Engineer: This site asks a binder to meet several kinds of chemistry at once. Aromatic and aliphatic side chains, which tend to shun water, lie among lysines, arginines and a glutamate, which are costly to bury without a partner. The target is the addiction module toxin RelE from Candidatus Taylorbacteria, possibly just one domain of it, and the binder is a nanobody.

Target sequence: MEYKIVPTKTFERTLKKLDRAVAKRALAKINKLRNNTGEIIRLHFTPKGLEGLYKYKIGEWRVLLWLDESKKEITLYRVGHRKEIYRNL

Starting nanobody: DVQLQESGGGLVQAGGSLRLSCAASGSISSFVAVGWWRQAPGKEREFVARILNARSPILADSVKGRFTISIDSAENTLALQMNRLKPEDTAVYYCFALDDKFYWGQGTQVTVSS

Predicted complex (target, then binder):
């Protein structure tokens, strides 16, 4: 059973800040998570209230997301450059 | 920028109920997460409950079965229904919202007498 991809409004805003080519590549890679979550990595440290975040690497870019295995849902939090993605966390 | 205001705190006998509300200056259902933390005197803040992306409630083990968290879309408020209250639930309860960063309310006092 494949995962449902559920973007947040924060993810949508951060996606719009990317160059169009990067955004298209990111969305294509994210769509593959519906059938294969083997490349996402649990974050070692998360702020309280953000427990269970994972990262997904796309070149120099990162997507932060939550994975709910029981509901088969992936909630997309934000996307950004690896140097910026953790700011304000 | 985001303003949160709690209401509904007060004094209640053990076994009683209270309903807390949190109003936000934006659409409450559009935040990445909304929820409640509490802090008892002399103790660290502790997680109570949150709703992720207006869809996925999670409650702390200490309040499961007694507390319910919900969003009231018509009133644009986050609610915490607290049933079978115990003296150890006595604390200041803080509303929070997550968007680009965490936003916190000012807190509302809940006191449960034995």
């Amino acid at each position: 059973m494949e995962y449902k991809i559920v973007p947040t409004k924060t993810f949508e805003r951060t996606l719009k800040k990317l160059d169009r080519a990067v955004a298209k590549r990111a969305l294509a890679k994210i769509n593959k998570l519906r059938n294969n979550t083997g490349e996402i990595i649990r974050l070692h440290f998360t702020p309280k209230g953000l427990e269970g975040l994972y990262k997904y690497k796309i070149g120099e870019w990162r997507v932060l997301l939550w994975l709910d295995e029981s509901k088969k849902e992936i909630t997309l939090y934000r996307v950004g450059h690896r140097k910026e993605i953790y700011r304000n966390l | 920028d985001v303003q949160l205001q709690e209401s509904g705190g007060g004094l209640v006998q053990a076994g009683g109920s209270l309903r807390l509300s949190c109003a936000a200056s934006g659409s409450i259902s559009s935040f990445v997460a909304v929820g409640w933390w509490r802090q008892a005197p002399g103790k660290e803040r502790e997680f109570v409950a949150r709703i992720l992306n207006a869809r996925s409630p999670i409650l702390a083990d200490s309040v499961k079965g007694r507390f319910t968290i919900s969003i009231d879309s018509a009133e644009n408020t986050l609610a915490l229904q607290m049933n079978r209250l115990k003296p150890e639930d006595t604390a200041v309860y803080y509303c929070f919202a997550l968007d680009d960063k965490f936003y916190w309310g000012q807190g509302t006092q809940v006191t449960v007498s034995s």

Analyst: Every structure and binding outcome here is a computer prediction, with nothing measured. Numbering runs sequentially along each chain rather than by an antibody scheme, and replacements are always in the binder.

Engineer: In CDR2, S56 only grazes target K71 and E73. What does S56→N do?

Analyst: Predicted binding is improved, and this design becomes the current lead. N56 hydrogen-bonds to both target residues, probably because its amide reaches farther than a hydroxyl and can both donate and accept. Binder F102 also gains contact with target P47.

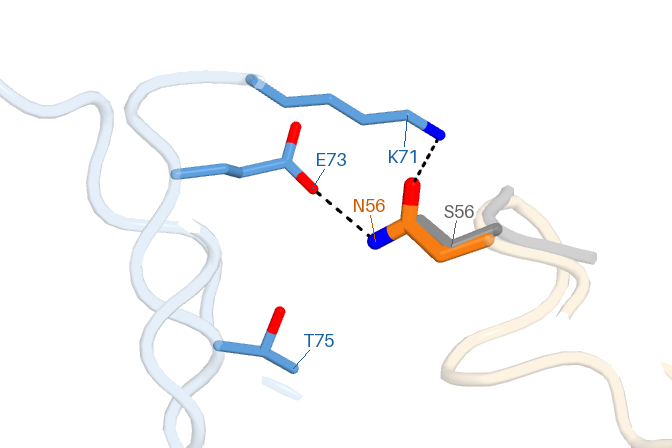
S56→N beside target K71, E73 and T75, with the old side chain gray, the new one orange and target residues blue. Only one of the repeated predictions is pictured each time, with dashes for its possible hydrogen bonds; a bond that most other predictions lack is treated as absent in the text.

Engineer: S30 in CDR1 rests against target K9. How does S30→D fare?

Analyst: Predicted affinity rises, so D30 joins N56 in the current lead. It rests against the same lysine without forming a salt bridge. Charge attraction is conceivable, but the contacts don't establish a reason.

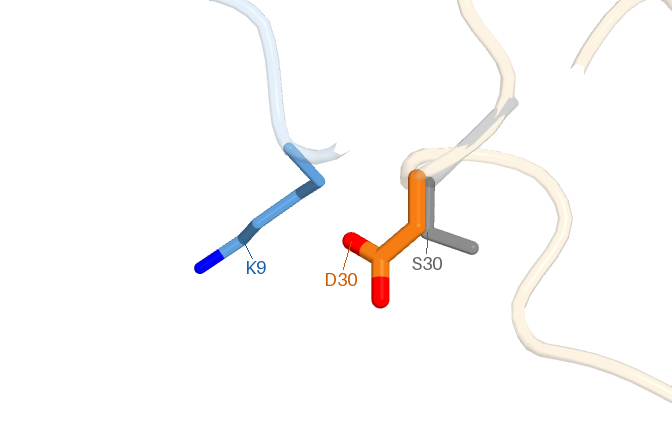
S30→D next to target K9.

Engineer: F102 in CDR3 lies against target P47 and L50. What about F102→I?

Analyst: That is expected to be a weaker binder. I102 touches target G49 instead, and binder F47 loses that glycine, although binder L98 picks up target L50 and W66. A side chain that branches near the backbone may cover this loop less well than the ring.

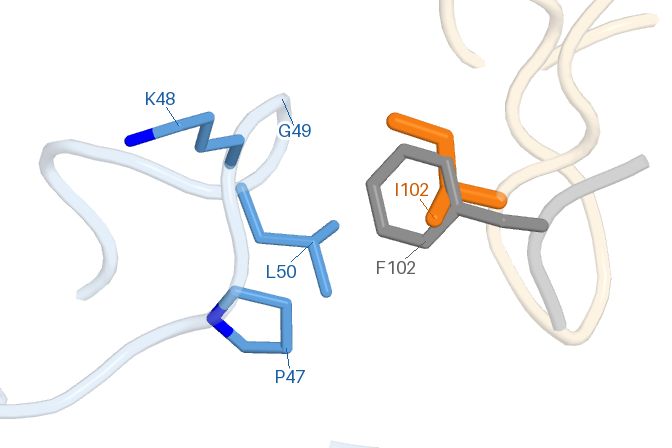
F102→I with target P47, K48, G49 and L50.

Engineer: Next door, K101 touches target N88. And with K101→R?

Analyst: Predicted binding is essentially unchanged, so lysine stays. Arginine keeps the contact, suggesting that either long, positive side chain serves. Elsewhere, binder L52 leaves target T75 and binder N56 loses its bond to target E73, at no evident net cost.

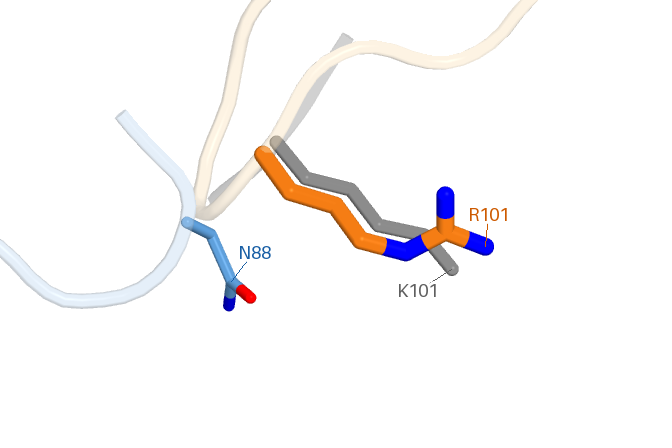
K101→R beside target N88.

Engineer: Back to F102, on target P47 and L50. What happens with F102→L?

Analyst: Predicted affinity falls, and the current lead keeps phenylalanine. L102 holds target L50 but not P47. Binder L98 and W37 gain contacts, while binder F47 and N53 lose target G49 and T75, respectively. In this setting, the smaller side chain seems to shift the fit unfavorably.

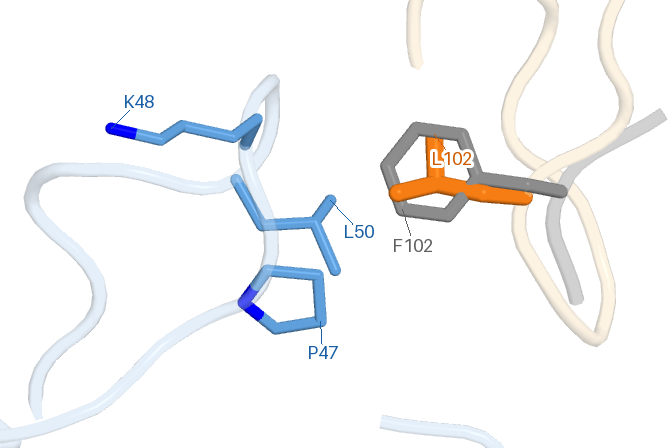
F102→L with target P47, K48 and L50.

Engineer: N53 in CDR2 sits against target T8 and T75. What comes of N53→L?

Analyst: The design is far less likely to bind, by the model. Leucine touches both threonines, but binder L52 loses target T75 and binder N56 loses its bond to target E73. Those losses also accompany K101→R, so they hardly explain the drop. More plausibly, this polar spot needs hydrogen-bonding groups, which leucine's side chain lacks.

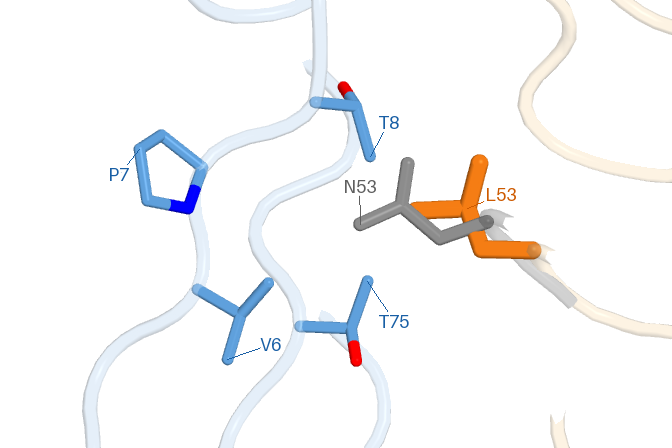
N53→L among target V6, P7, T8 and T75.

Engineer: D99 in CDR3 makes a salt bridge with target R13, a hydrogen bond to T10 and a backbone hydrogen bond to Y77. What does D99→Y give?

Analyst: Predicted binding is sharply reduced. Y99 manages only a backbone hydrogen bond to target T10, and neighboring binder D100 loses its backbone bond to target R78. A bulky neutral ring cannot pair with arginine as a carboxylate does, and probably displaces the loop too.

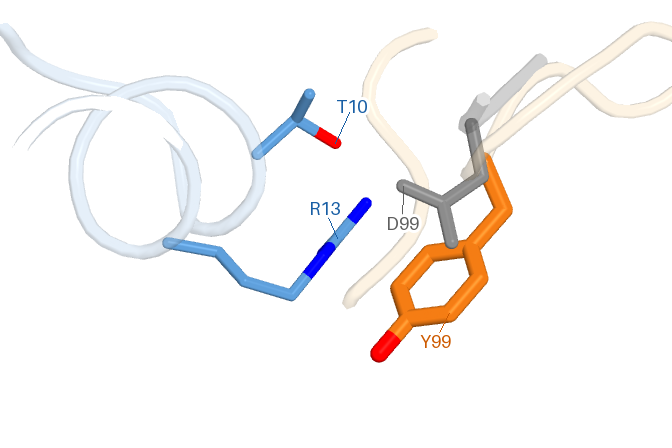
D99→Y near target T10 and R13.

Engineer: A33 in CDR1 just brushes target L50. How about A33→V?

Analyst: Predicted affinity holds about level, so alanine remains. V33 reaches target W66 and binder L98 gains target L50, while binder V32 loses target T10. The added bulk may simply trade one contact for another.

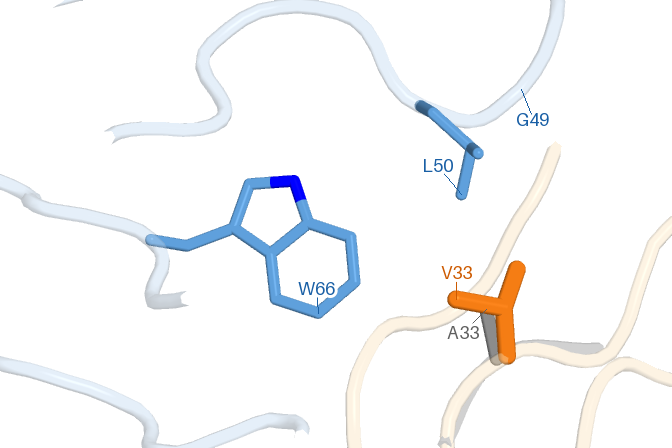
A33→V with target G49, L50 and W66.

Engineer: R50 in CDR2 hydrogen-bonds to the backbone of target G49. What follows from R50→N?

Analyst: A weaker binder is expected, and arginine stays. N50 bonds to the same backbone, so the contacts leave the decline unexplained. Arginine's length or charge may contribute something beyond that bond.

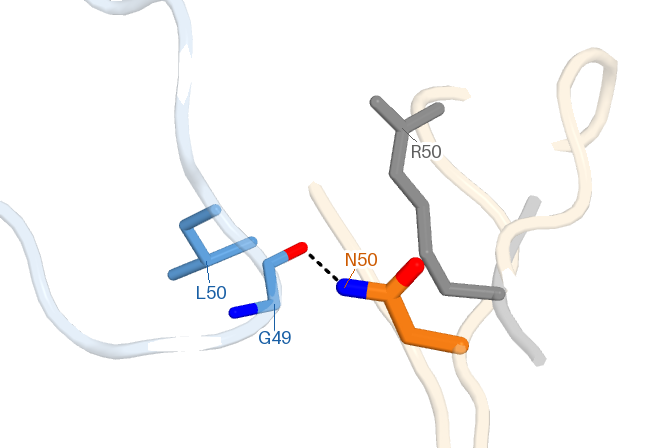
R50→N beside target G49 and L50.

Engineer: V32 in CDR1 contacts target T8, T10, W66 and Y77, and F102 contacts target P47 and L50. What if V32→A and F102→L come together?

Analyst: Predicted binding is improved, and both enter the current lead. A32 gives up only target T10, L102 keeps both of the ring's partners, and binder L98 gains target L50 and W66. Since F102→L alone lowers predicted affinity, V32→A makes the difference when leucine is present, perhaps by letting the binder settle closer. How it would do alone is unknown.

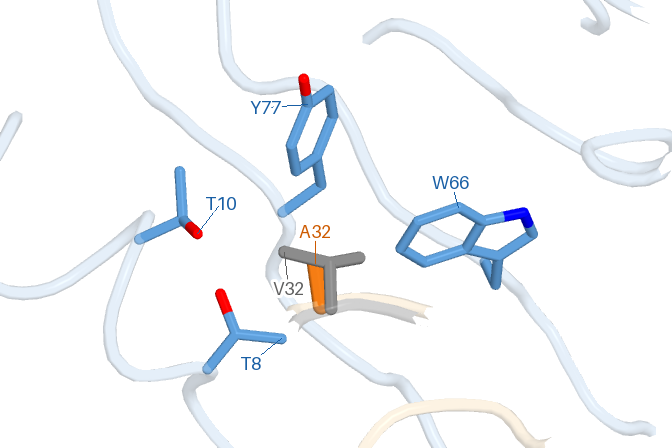
V32→A against target T8, T10, W66 and Y77.

Engineer: R55 in CDR2 forms a salt bridge with target E73 and leans on V6, while lying near the like-charged K4. What is the effect of R55→G?

Analyst: Predicted affinity drops, so the current lead stands. G55 barely reaches target K71. Binder N56 gains a bond to target D68, but binder D30, R50 and N53 lose target K9, G49 and T8, respectively. The salt bridge and packing seem to outweigh any repulsion from the target's lysine.

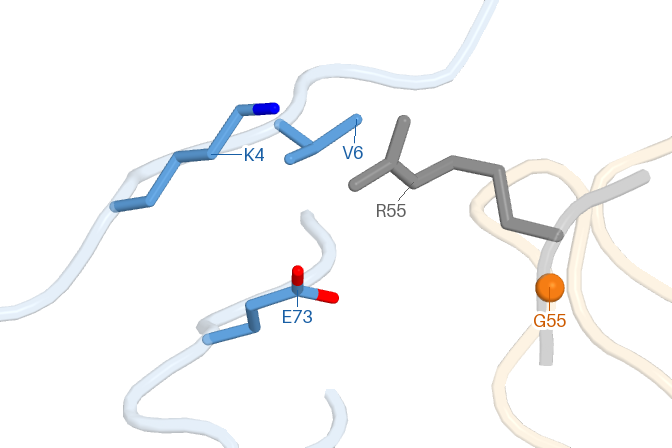
R55→G near target K4, V6 and E73.

Engineer: Take D30→E together with R55→Y. D30 rests on target K9, and R55 has target E73 and V6, with K4 nearby.

Analyst: This pair is less likely to bind, by the model, and neither is kept. E30 still touches target K9. Y55 lies against target E73 and hydrogen-bonds to it, while binder N56 loses its own bond there. Giving up the salt bridge is a plausible cause, but the two effects cannot be separated.

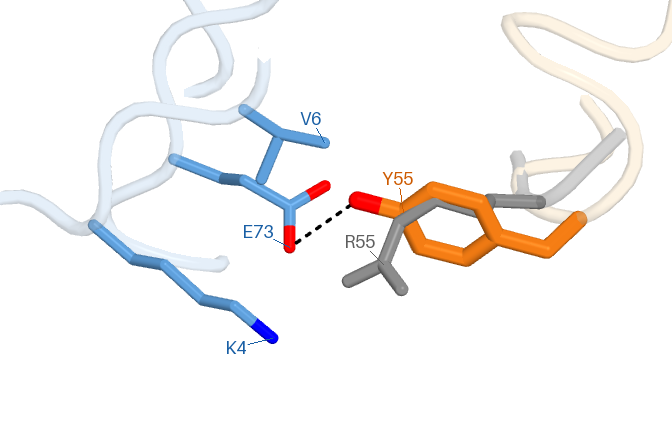
R55→Y with target K4, V6 and E73.

Engineer: What about R55→W with D99→Q? R55 pairs with target E73 and touches V6, while D99 engages target R13, T10 and Y77.

Analyst: Predicted affinity falls steeply. W55 finds no lasting contact, Q99 retains only the backbone bond to target Y77, and binder N53 loses target T75. Both salt bridges are gone, which fits the earlier replacements at these positions, though neither change can be blamed alone.

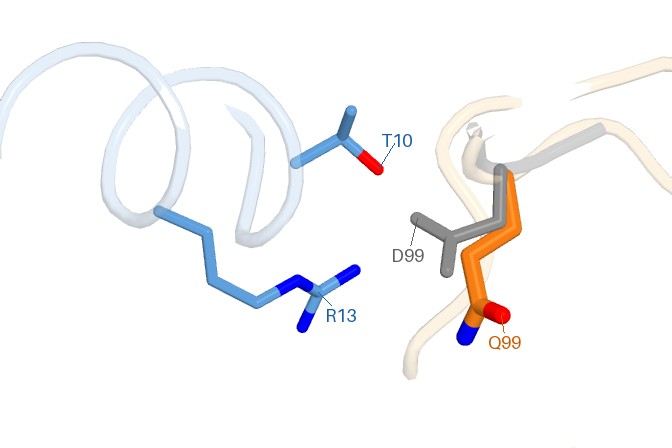
D99→Q near target T10 and R13.

Engineer: K101 still touches target N88. Where does K101→Y leave the design?

Analyst: With reduced predicted binding, so lysine is retained. Y101 keeps the contact, but binder D99 loses its links to target T10 and R13, and binder N53 loses target T75. Unlike flexible arginine, the rigid ring may disturb how CDR3 presents its aspartate.

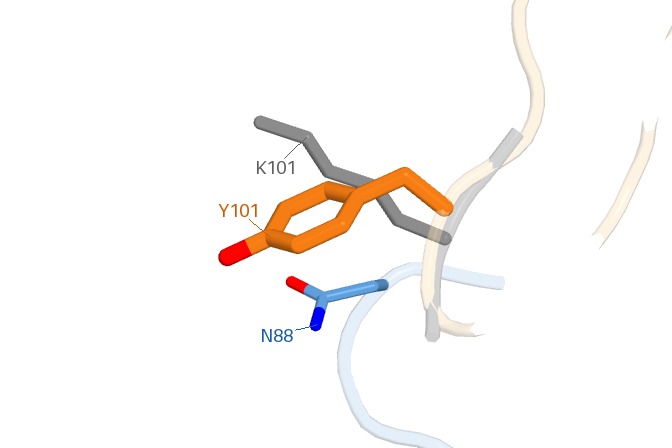
K101→Y beside target N88.

Engineer: I58 in CDR2 has no persistent contact with the target. What does I58→L do?

Analyst: It is expected to be a stronger binder and becomes the current lead. L58 only skims target G49, while binder F47 in the framework gains target K48 and binder L102 loses target L50. The benefit may be indirect, with the shifted branch point helping the framework meet this loop.

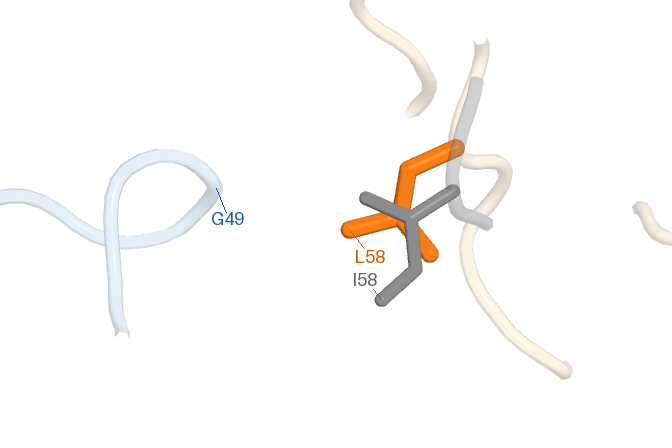
I58→L near target G49.

Engineer: D30 continues to rest on target K9. And D30→T?

Analyst: Predicted binding is about the same, and aspartate stays. T30 touches the same lysine. Because a neutral residue does as well, negative charge seems unnecessary here. A little more bulk than serine may be what helps.

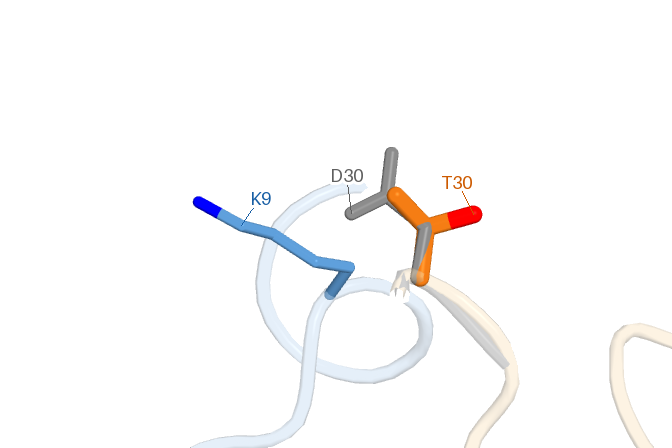
D30→T next to target K9.

Engineer: In the current lead, N56 hydrogen-bonds to target E73. What happens with N56→G?

Analyst: The design is expected to be a much weaker binder. G56 makes no stable contact, binder N53 loses target T75 and its bond to the P7 backbone, and binder L102 loses target P47. New interactions, including a salt bridge between binder D30 and target K9, don't compensate. Glycine removes the amide and probably loosens CDR2 as well.

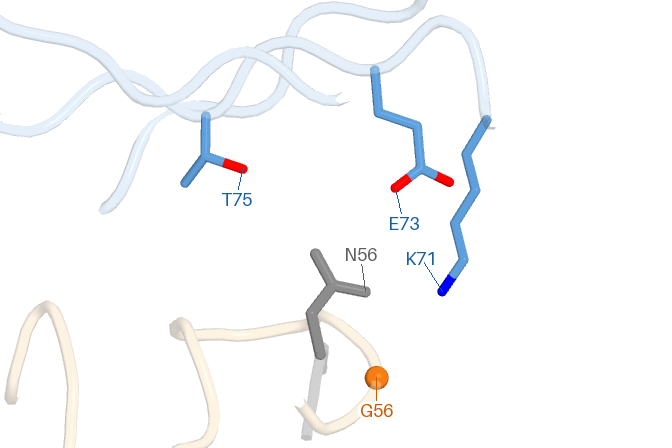
N56→G with target K71, E73 and T75.

Engineer: Which design comes out best overall?

Analyst: The one carrying S30→D, V32→A, S56→N, I58→L and F102→L. It is expected to be a much stronger binder than the starting nanobody, and its interface is predicted with confidence.

Final sequence: DVQLQESGGGLVQAGGSLRLSCAASGSISDFAAVGWWRQAPGKEREFVARILNARNPLLADSVKGRFTISIDSAENTLALQMNRLKPEDTAVYYCFALDDKLYWGQGTQVTVSS

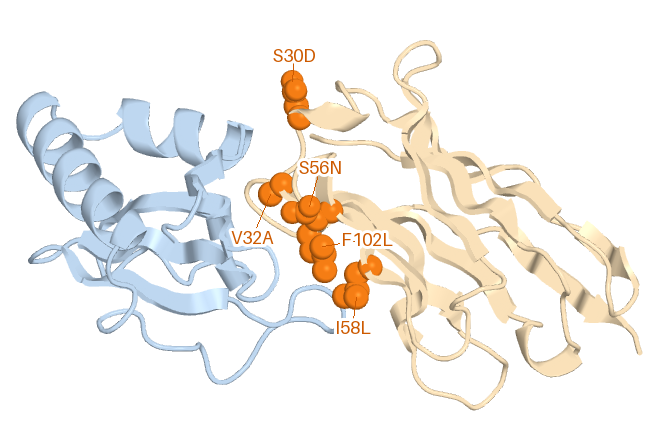
The final complex, with the target pale blue, the binder pale orange and side chains that differ from the start as orange spheres.

Engineer: What does this target want from a binder?

Analyst: The predictions favor polar anchors around a compact hydrophobic patch. In CDR3, they favor aspartate at 99 for target R13 and T10, with backbone bonds to target Y77 and R78, and flexible lysine or arginine at 101. In CDR2, they favor arginine at 55 and asparagine at 56 for target E73, asparagine at 53 by the target's threonines and P7 backbone, and arginine at 50 for the target's G49 backbone.

Binder A32, L52 and L98 cover target W66, and binder W37, F47 and L102 meet the target loop from P47 to G49. Leucine is favored at 58, but at 102 only alongside alanine at 32. Position 30 accepts aspartate or threonine.

By the model, the things to avoid are rings at 99 or 101, glycine at 55 or 56, leucine at 53, and giving up the salt bridges to target R13 and E73.